# Editing a nanobody against a DUF4168 domain protein

The surface in question is mostly helical: two helical stretches of the target joined by a short loop. It mixes greasy patches with charged residues of both signs, so a binder lying across it has to satisfy oil and charge side by side. The target is a DUF4168 domain-containing protein from Flavobacteriaceae, and the binder is a nanobody, a single antibody domain that makes contact through three variable loops (CDR1 to CDR3) and, here, part of its framework.

Nothing below was measured in a lab: the structures are computed, and each effect was called from how a structure prediction model scored the interface.

Target sequence: MKNFFLITFLCVGFSIFGQNEPPKMPKYVAKNAAGIFFYNIVEATEKVKFKSSEKDVIPVFTKELKNYNSIIKKISFLNTPKLMEVELTINSMGEQIYKNQDLADRVKGMITEVVLPVRDSVLKKEEALNKKLETILSKRSFKRWIRYQNKQKEKLIPEQPQNNQNRATNNSMMMRRNRMGMGGRRF

Starting nanobody: EVQLVESGGGLVQPGGSLRLSCAASGVTSSDNLMGWFRQAPGKGREFVATHLRKRRSSRTNYADSVKGRFTISRDNAGNSVYLQMNSLRAEDTAVYYCLFIPPKRRNPSLTSYYWGQGTQVTVSS

In silico complex, binder last:
Amino acid sequence: MKNFFLITFLCVGFSIFGQNEPPKMPKYVAKNAAGIFFYNIVEATEKVKFKSSEKDVIPVFTKELKNYNSIIKKISFLNTPKLMEVELTINSMGEQIYKNQDLADRVKGMITEVVLPVRDSVLKKEEALNKKLETILSKRSFKRWIRYQNKQKEKLIPEQPQNNQNRATNNSMMMRRNRMGMGGRRF
Amino acid sequence: EVQLVESGGGLVQPGGSLRLSCAASGVTSSDNLMGWFRQAPGKGREFVATHLRKRRSSRTNYADSVKGRFTISRDNAGNSVYLQMNSLRAEDTAVYYCLFIPPKRRNPSLTSYYWGQGTQVTVSS
């Protein structure tokens, strides 16, 4: 979320150059970095596993997810031009982000100025949704909802790149675990 | 608001030379990064060279494919960047784009980087 999130988007696959091929870098996906996604309401309802005694809660839960999805569609629509342009800009730099500290510093600035404000807006709406659902759902159902939500958010985190472990000079920062690159999580 | 005007593209034979220019207007800071990127037909836009201007120093970086053949430089009096392209090859054929990145954005609703509209370079035997 905080500095880790920003660092994660910048520090993919570095230390890597053996002498043969650089690792493949995943493309930067600005909408994923901003946390923009929509719930599949049927899937979410299944994963919460409502008891038969909770049947009346399902329409309210569905309405809250529909409202959230609608709000995120608006945020996405209003910000798509800037998000797509910064995505193309970052992707045009390719491996130079790891070889060229000046570019890396500027990319960090682009993310901070263009992407993170959108992410902050999305996170506020997510927080509002979770506060509302906590008053609507049982404690058990809310725990399942949070687990499901976290799994959806994990899909936005890129996979860790194939390791080359190696080798470049020791600038360090190659911390990324868990899958590749930035933006989307699994393809 | 920064605006970029690119020029200097054209048709040239292999082994020839061209000099690209990009003039940035609306610049208020002495610290900025300018660079050249290129896009060949059917390919993504890729890095060619950058020039970081600082008050007392500068730094250049080049893609491996152009080192020794291309030189990026700046106008001392203005915010123009140049790309001298020597020993041109067919694979250098592309639209060349100027990029300008200011050091810090003062207004978060403004763009934090700027692209030119591109100038065509064609290397054909």
């Amino acid at each position: 979320m905080k500095n880790f999130f920003l660092i994660t988007f910048l520090c993919v696959g570095f230390s890597i150059f053996g002498q043969n091929e650089p690792p493949k870098m995943p493309k930067y996906v600005a909408k994923n970095a901003a946390g923009i996604f929509f719930y599949n309401i049927v899937e979410a309802t299944e994963k919460v596993k409502f008891k038969s005694s909770e049947k009346d809660v399902i329409p309210v839960f569905t309405k809250e997810l529909k409202n959230y999805n609608s709000i995120i569609k608006k945020i996405s629509f209003l910000n798509t031009p800037k998000l797509m342009e910064v995505e193309l800009t970052i992707n045009s730099m390719g491996e130079q982000i790891y070889k060229n500290q000046d570019l890396a510093d500027r990319v960090k600035g682009m993310i901070t100025e263009v992407v993170l404000p959108v992410r902050d807006s999305v996170l506020k709406k997510e927080e509002a949704l979770n506060k509302k659902l906590e008053t609507i759902l049982s404690k058990r159902s809310f725990k399942r909802w949070i687990r499901y939500q976290n799994k959806q958010k994990e899909k936005l985190i890129p996979e860790q790149p194939q390791n080359n472990q190696n080798r470049a000079t020791n600038n360090s920062m190659m911390m990324r675990r868990n899958r590749m690159g930035m933006g989307g999580r699994r393809f | 608001e920064v605006q970029l005007v690119e020029s200097g593209g054209g048709l040239v034979q292999p082994g020839g030379s061209l000099r690209l220019s990009c003039a940035a207007s609306g610049v208020t800071s002495s610290d900025n990064l300018m660079g050249w990127f290129r896009q060949a037909p059917g390919k993504g836009r890729e890095f060619v060279a950058t020039h970081l201007r600082k008050r007392r120093s500068s730094r250049t970086n080049y893609a491996d494919s152009v080192k020794g053949r291309f030189t990026i430089s700046r106008d001392n009096a203005g915010n123009s960047v140049y790309l001298q392209m020597n020993s041109l090859r067919a694979e250098d054929t592309a639209v060349y784009y100027c990029l300008f990145i200011p050091p810090k954005r003062r207004n978060p609703s403004l763009t934090s980087y700027y692209w030119g509209q591109g100038t065509q370079v064609t290397v054909s035997s």

Residues are numbered sequentially along each chain, not by an antibody scheme. In the starting model, the nanobody's CDR3 lay near the target's Arg106, Met110 and Glu113, with Tyr113 reaching Glu85. CDR1 sat over Leu103 and Arg106, while CDR2 and the framework covered Asp102, Lys99 and the stretch around Ser92. Each variant below changed the best design so far, called the template.

## 1. Tyr113Phe

The Tyr113Phe edit, in CDR3, was predicted to impair binding, by a plain margin. In the template, the Tyr113 side chain hydrogen-bonded to the target's Glu85 and to the backbone of Val86, and packed against Glu85, Val86, Thr89 and Met110. Phe113 kept only the Met110 contact. Phenylalanine is still aromatic but has no hydroxyl, so it could offer acidic Glu85 neither a hydrogen bond nor a charge, which may explain the drop. The template was unchanged.

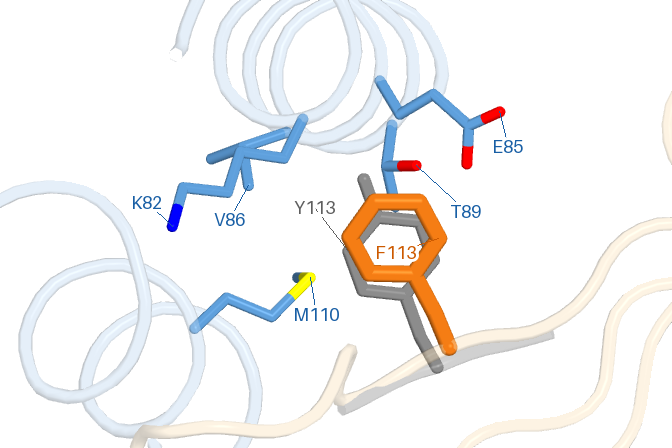
Close-up of Tyr113Phe, with the old side chain in gray, the new one in orange and the target's Lys82, Glu85, Val86, Thr89 and Met110 in blue. Throughout, dashed lines are the polar contacts of just the one model drawn; only those that persist from model to model count as bonds in the text.

## 2. Leu33Tyr

Variant Leu33Tyr, scored against the target: a large predicted loss in affinity. Leu33 sits in CDR1, where it rested on the target's Leu103 and Arg106. With tyrosine there, the model no longer settled on a binding arrangement it trusted, so there are no new contacts to read. Tyrosine is bulkier than leucine and adds a polar hydroxyl; either could plausibly disturb a snug, greasy contact. The template stayed as it was.

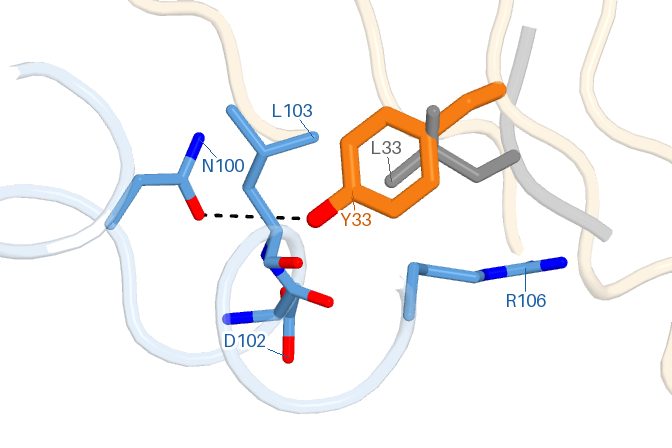
Close-up of Leu33Tyr, with the target's Asn100, Asp102, Leu103 and Arg106.

## 3. Leu33Ser

Of the two, the template and the Leu33Ser variant, the better predicted binder was the template, by a wide margin. The same CDR1 leucine, packed on Leu103 and Arg106 of the target, was this time replaced by something small and polar. Again the model gave no binding arrangement it could stand behind. Serine has little greasy surface to offer Leu103, a likely reason for the fall. The template carried on with Leu33.

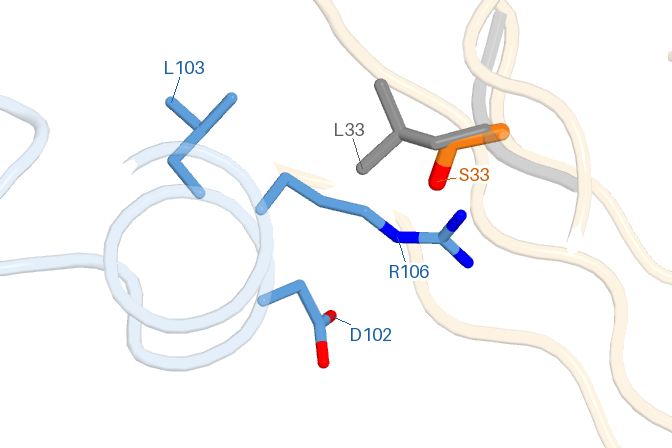
Close-up of Leu33Ser, the variant laid onto the earlier design's pose, with the target's Asp102, Leu103 and Arg106.

## 4. Asn32Asp

The Asn32Asp edit, next door in CDR1, was predicted to strengthen binding, by a plain margin. Asn32 had made only slight contact with the target's Arg106, and Asp32 did no more. The visible change was at its neighbor: the backbone of the binder's Asp31 now hydrogen-bonded to Arg106. The edit turned a neutral side chain into a negative one near a positive target residue, so charge attraction may have helped even without close contact. Asn32Asp was carried forward into the template.

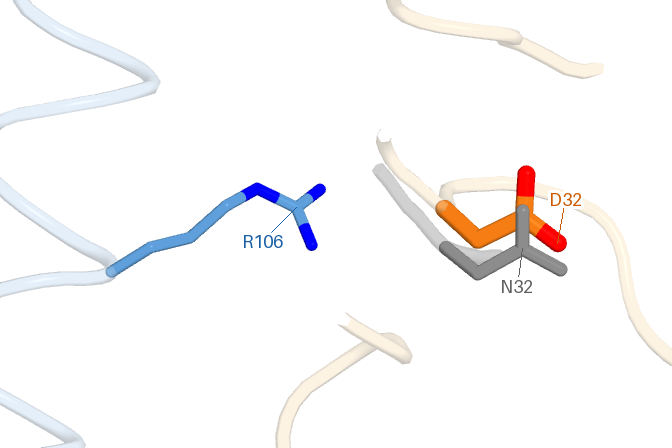
Close-up of Asn32Asp, with the target's Arg106.

## 5. Leu99Phe

Variant Leu99Phe, scored against the target: a large predicted loss in affinity. Leu99, near the start of CDR3, had only grazed the target's Met93. With phenylalanine the model again lost confidence in how the two proteins fit together. So thin a contact doesn't explain so large a fall; the extra bulk may have been hard to accommodate, but that is a guess. The template kept Leu99.

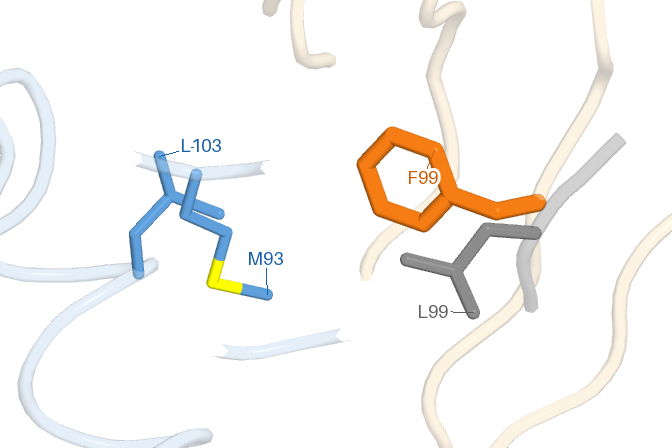
Close-up of Leu99Phe, with the target's Met93 and Leu103.

## 6. Pro103Arg

Of the two, the template and the Pro103Arg variant, the better predicted binder was the variant, by a plain margin. Pro103, in CDR3, had made slight contact with the target's Arg106. Arg103 put a second positive charge close to that arginine, which on its own should be unfavorable. Hydrogen bonds from the backbones of Asp31 and Pro102 to Arg106 also disappeared, as did one from Ser112 to Glu113. Against that, the neighboring Lys104 gained a salt bridge with the target's Glu113, which may have outweighed the losses. Pro103Arg joined Asn32Asp in the template.

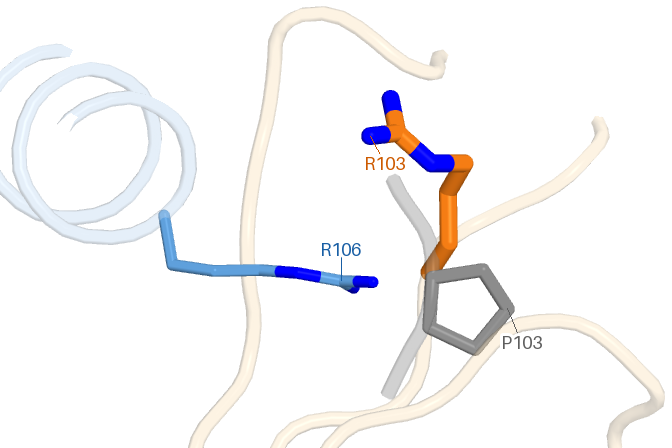
Close-up of Pro103Arg, with the target's Arg106.

## 7. Tyr113Phe, in the new template

The Tyr113Phe edit, repeated in the updated template, was again predicted to impair binding, this time by a large margin. Phe113 still packed on the target's Glu85, Val86 and Met110, but the contact with Thr89 and both side-chain hydrogen bonds were gone. Elsewhere, Lys104 lost its salt bridge with the target's Glu113 and Trp115 its packing on Leu88, while Thr50 picked up a hydrogen bond to the target's Asn100. As before, a ring with no polar group was probably a poor partner for Glu85. The template kept Tyr113.

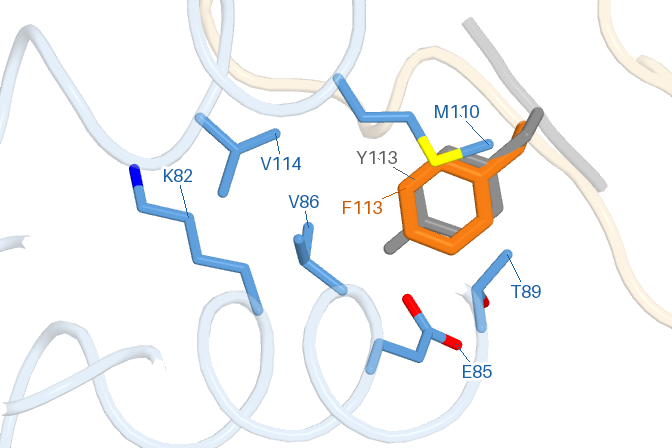
Close-up of Tyr113Phe in the updated template, with the target's Lys82, Glu85, Val86, Thr89, Met110 and Val114.

## 8. Leu52Thr

Variant Leu52Thr, scored against the target: no real change in predicted affinity. Leu52, in CDR2, packed against the target's Asp102. Thr52 packed there too and added a hydrogen bond to it. Threonine gives up some greasy surface but can pair with an acid, and the two effects may have roughly cancelled. The template retained Leu52.

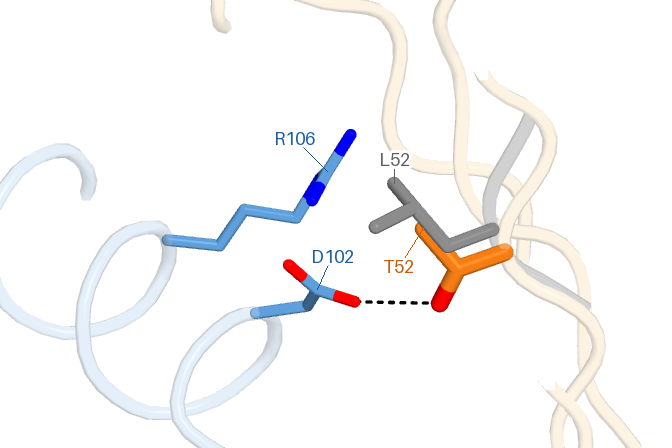
Close-up of Leu52Thr, with the target's Asp102 and Arg106.

## 9. Lys104Tyr

Of the two, the template and the Lys104Tyr variant, the better predicted binder was the template, by a plain margin. In CDR3, Lys104 had formed a salt bridge with the target's Glu113. Tyr104 packed on the target's Gly109 instead, and Trp115 lost its contact with Leu88. Tyrosine carries no positive charge to answer Glu113, the likeliest reason for the decline. The template held on to Lys104.

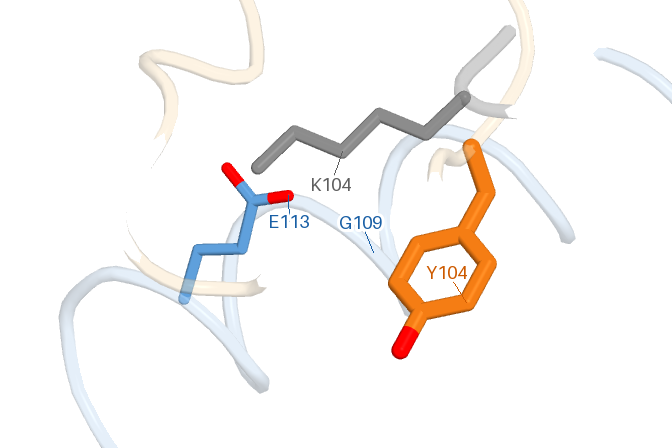
Close-up of Lys104Tyr, the old binder laid onto the new pose, with the target's Gly109 and Glu113.

## 10. Asp31Glu

The Asp31Glu edit, in CDR1, was predicted to make no real difference to binding. In the template, Asp31 formed a salt bridge with the target's Arg106. Glu31 lost that pairing in the model, but its backbone hydrogen-bonded to the same arginine. Glutamate is slightly longer and keeps the negative charge, which may be why the swap was tolerated. The template stayed with Asp31.

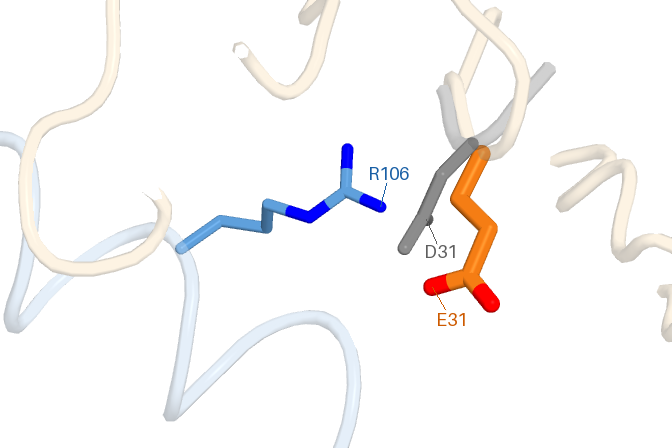
Close-up of Asp31Glu, with the target's Arg106.

## 11. Arg103Trp

Variant Arg103Trp, scored against the target: a large predicted loss in affinity. Arg103 had sat close to the target's Arg106, like charge facing like charge. Removing that clash might have been expected to help, yet the model found no arrangement it trusted. The contacts don't explain this; tryptophan's bulk is one possible cause. The template kept Arg103.

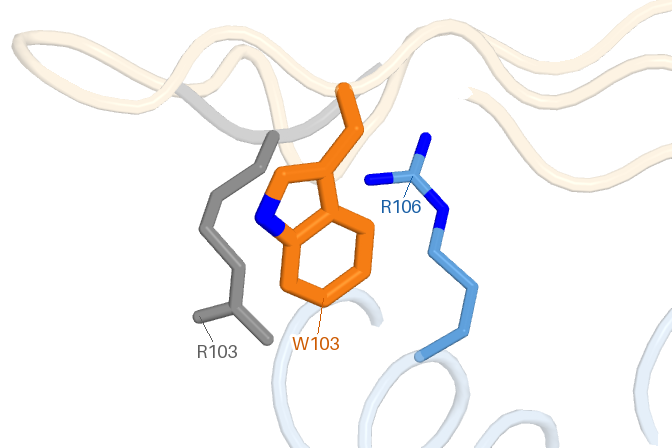
Close-up of Arg103Trp, with the target's Arg106.

## 12. Thr111Lys

Of the two, the template and the Thr111Lys variant, the better predicted binder was neither. Thr111, in CDR3, looked busy: it packed on the target's Arg106, Gly109 and Met110, and its backbone hydrogen-bonded to Gly109 and Glu113. Lys111 held none of these contacts steadily. Such a loss would normally be expected to cost something, and the contacts don't show why it didn't. The template was left alone.

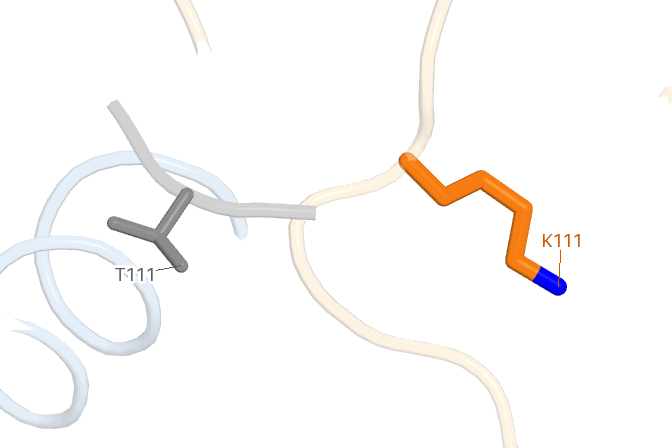
Close-up of Thr111Lys, the old binder laid onto the new pose, with no target residue close enough to be drawn.

## 13. Leu33Phe

The Leu33Phe edit, back in CDR1, was predicted to impair binding, by a plain margin. Leu33 packed on the target's Leu103; Phe33 packed on both Leu103 and Arg106. Despite that added contact, Lys104 lost its salt bridge with the target's Glu113. Phenylalanine is greasy like leucine but larger, so size may have been the difficulty. Leu33 remained in the template.

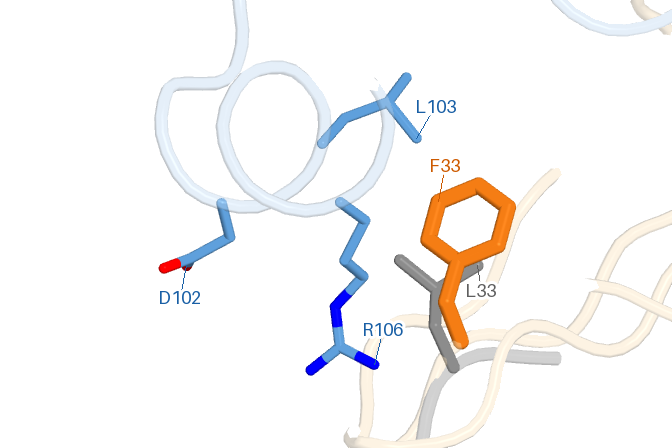
Close-up of Leu33Phe, with the target's Asp102, Leu103 and Arg106.

## 14. Leu110Asp

Variant Leu110Asp, scored against the target: a plain predicted loss in affinity. Leu110, in CDR3, packed on the target's Thr112 and Glu113. Asp110 held no steady contact, and the binder shifted on the target, losing the Lys104 salt bridge with Glu113 and a backbone pairing between its Phe47 and the target's Ser92. An acid placed near Glu113 would be expected to be repelled, which may have contributed. The template kept Leu110.

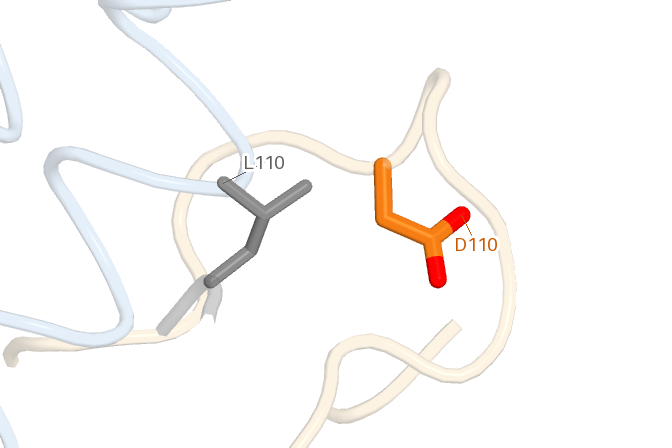
Close-up of Leu110Asp, the old binder laid onto the new pose, with no target residue close enough to be drawn.

## 15. Tyr113Lys

Of the two, the template and the Tyr113Lys variant, the better predicted binder was neither. Lys113 gave up Tyr113's hydrogen bonds and packing, keeping only slight contact with the target's Glu85. The binder shifted: Asp31 exchanged its salt bridge with the target's Arg106 for a backbone hydrogen bond, and Thr50 gained a hydrogen bond to the target's Asn100. Lysine's positive charge suits acidic Glu85, which may have made up for what was lost. The template kept Tyr113.

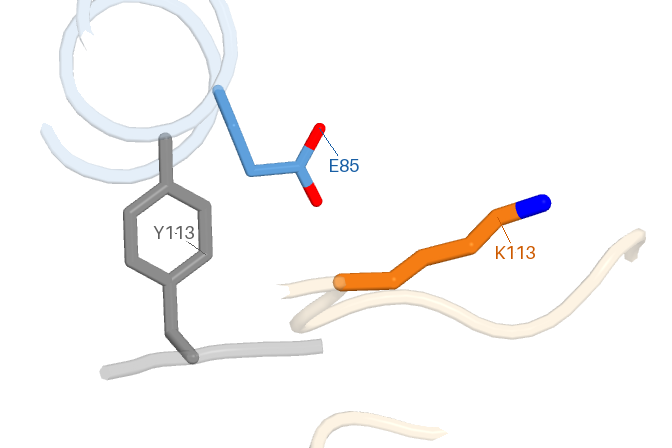
Close-up of Tyr113Lys, the old binder laid onto the new pose, with the target's Glu85.

## 16. Ser112Asp

The Ser112Asp edit, in CDR3, was predicted to impair binding, by a plain margin. The backbone of Ser112 had hydrogen-bonded to the target's Glu113. Asp112 instead placed a negative charge close to that glutamate, and repulsion between the two is the likely cause. The template kept Ser112.

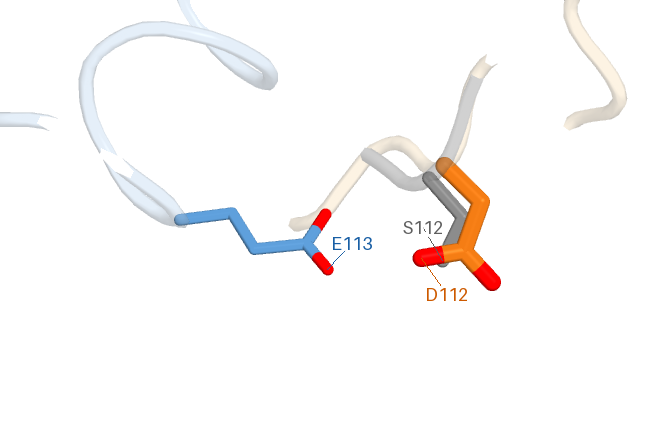
Close-up of Ser112Asp, with the target's Glu113.

## The final design

The best design carried two edits, Asn32Asp + Pro103Arg. It was predicted to be a far better binder than the starting nanobody, though the model was only moderately confident in the interface.

Final nanobody: EVQLVESGGGLVQPGGSLRLSCAASGVTSSDDLMGWFRQAPGKGREFVATHLRKRRSSRTNYADSVKGRFTISRDNAGNSVYLQMNSLRAEDTAVYYCLFIPRKRRNPSLTSYYWGQGTQVTVSS

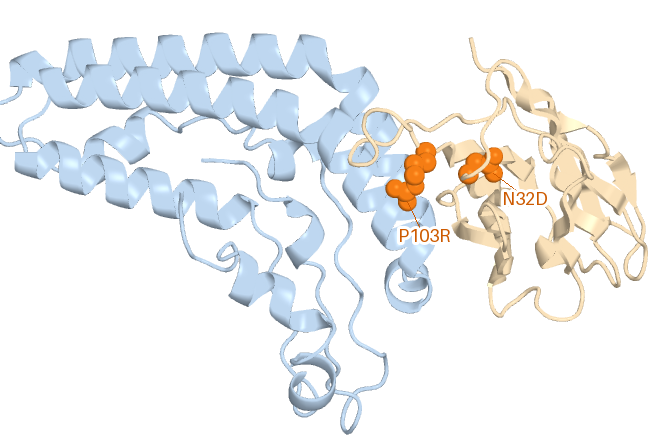
The whole final complex, with the target in pale blue, the binder in pale orange and the side chains that differ from the start as orange spheres.

## What this target wants from a binder

The predictions favor a greasy, mid-sized side chain at position 33, against the target's Leu103: leucine outranked tyrosine, serine and phenylalanine. Near the target's Arg106, they favor negative charge in CDR1, with aspartate better than asparagine at 32 and either acid accepted at 31.

Around the target's Glu113, they favor a positive charge at 104 and disfavor acids at 110 and 112. Facing Glu85, position 113 seems to need a side chain that can hydrogen-bond or carry positive charge; tyrosine and lysine ranked alike, while phenylalanine fell in both templates. At 103, arginine beat proline and tryptophan, for reasons the contacts leave unclear. Leucine looks worth keeping at 99, though only phenylalanine was tried there.

Positions 52 and 111 tolerated the one change each received. The salt bridges from the binder's Arg59 to Asp102 and from its Asp64 to Lys99 were never tested, so their importance remains open.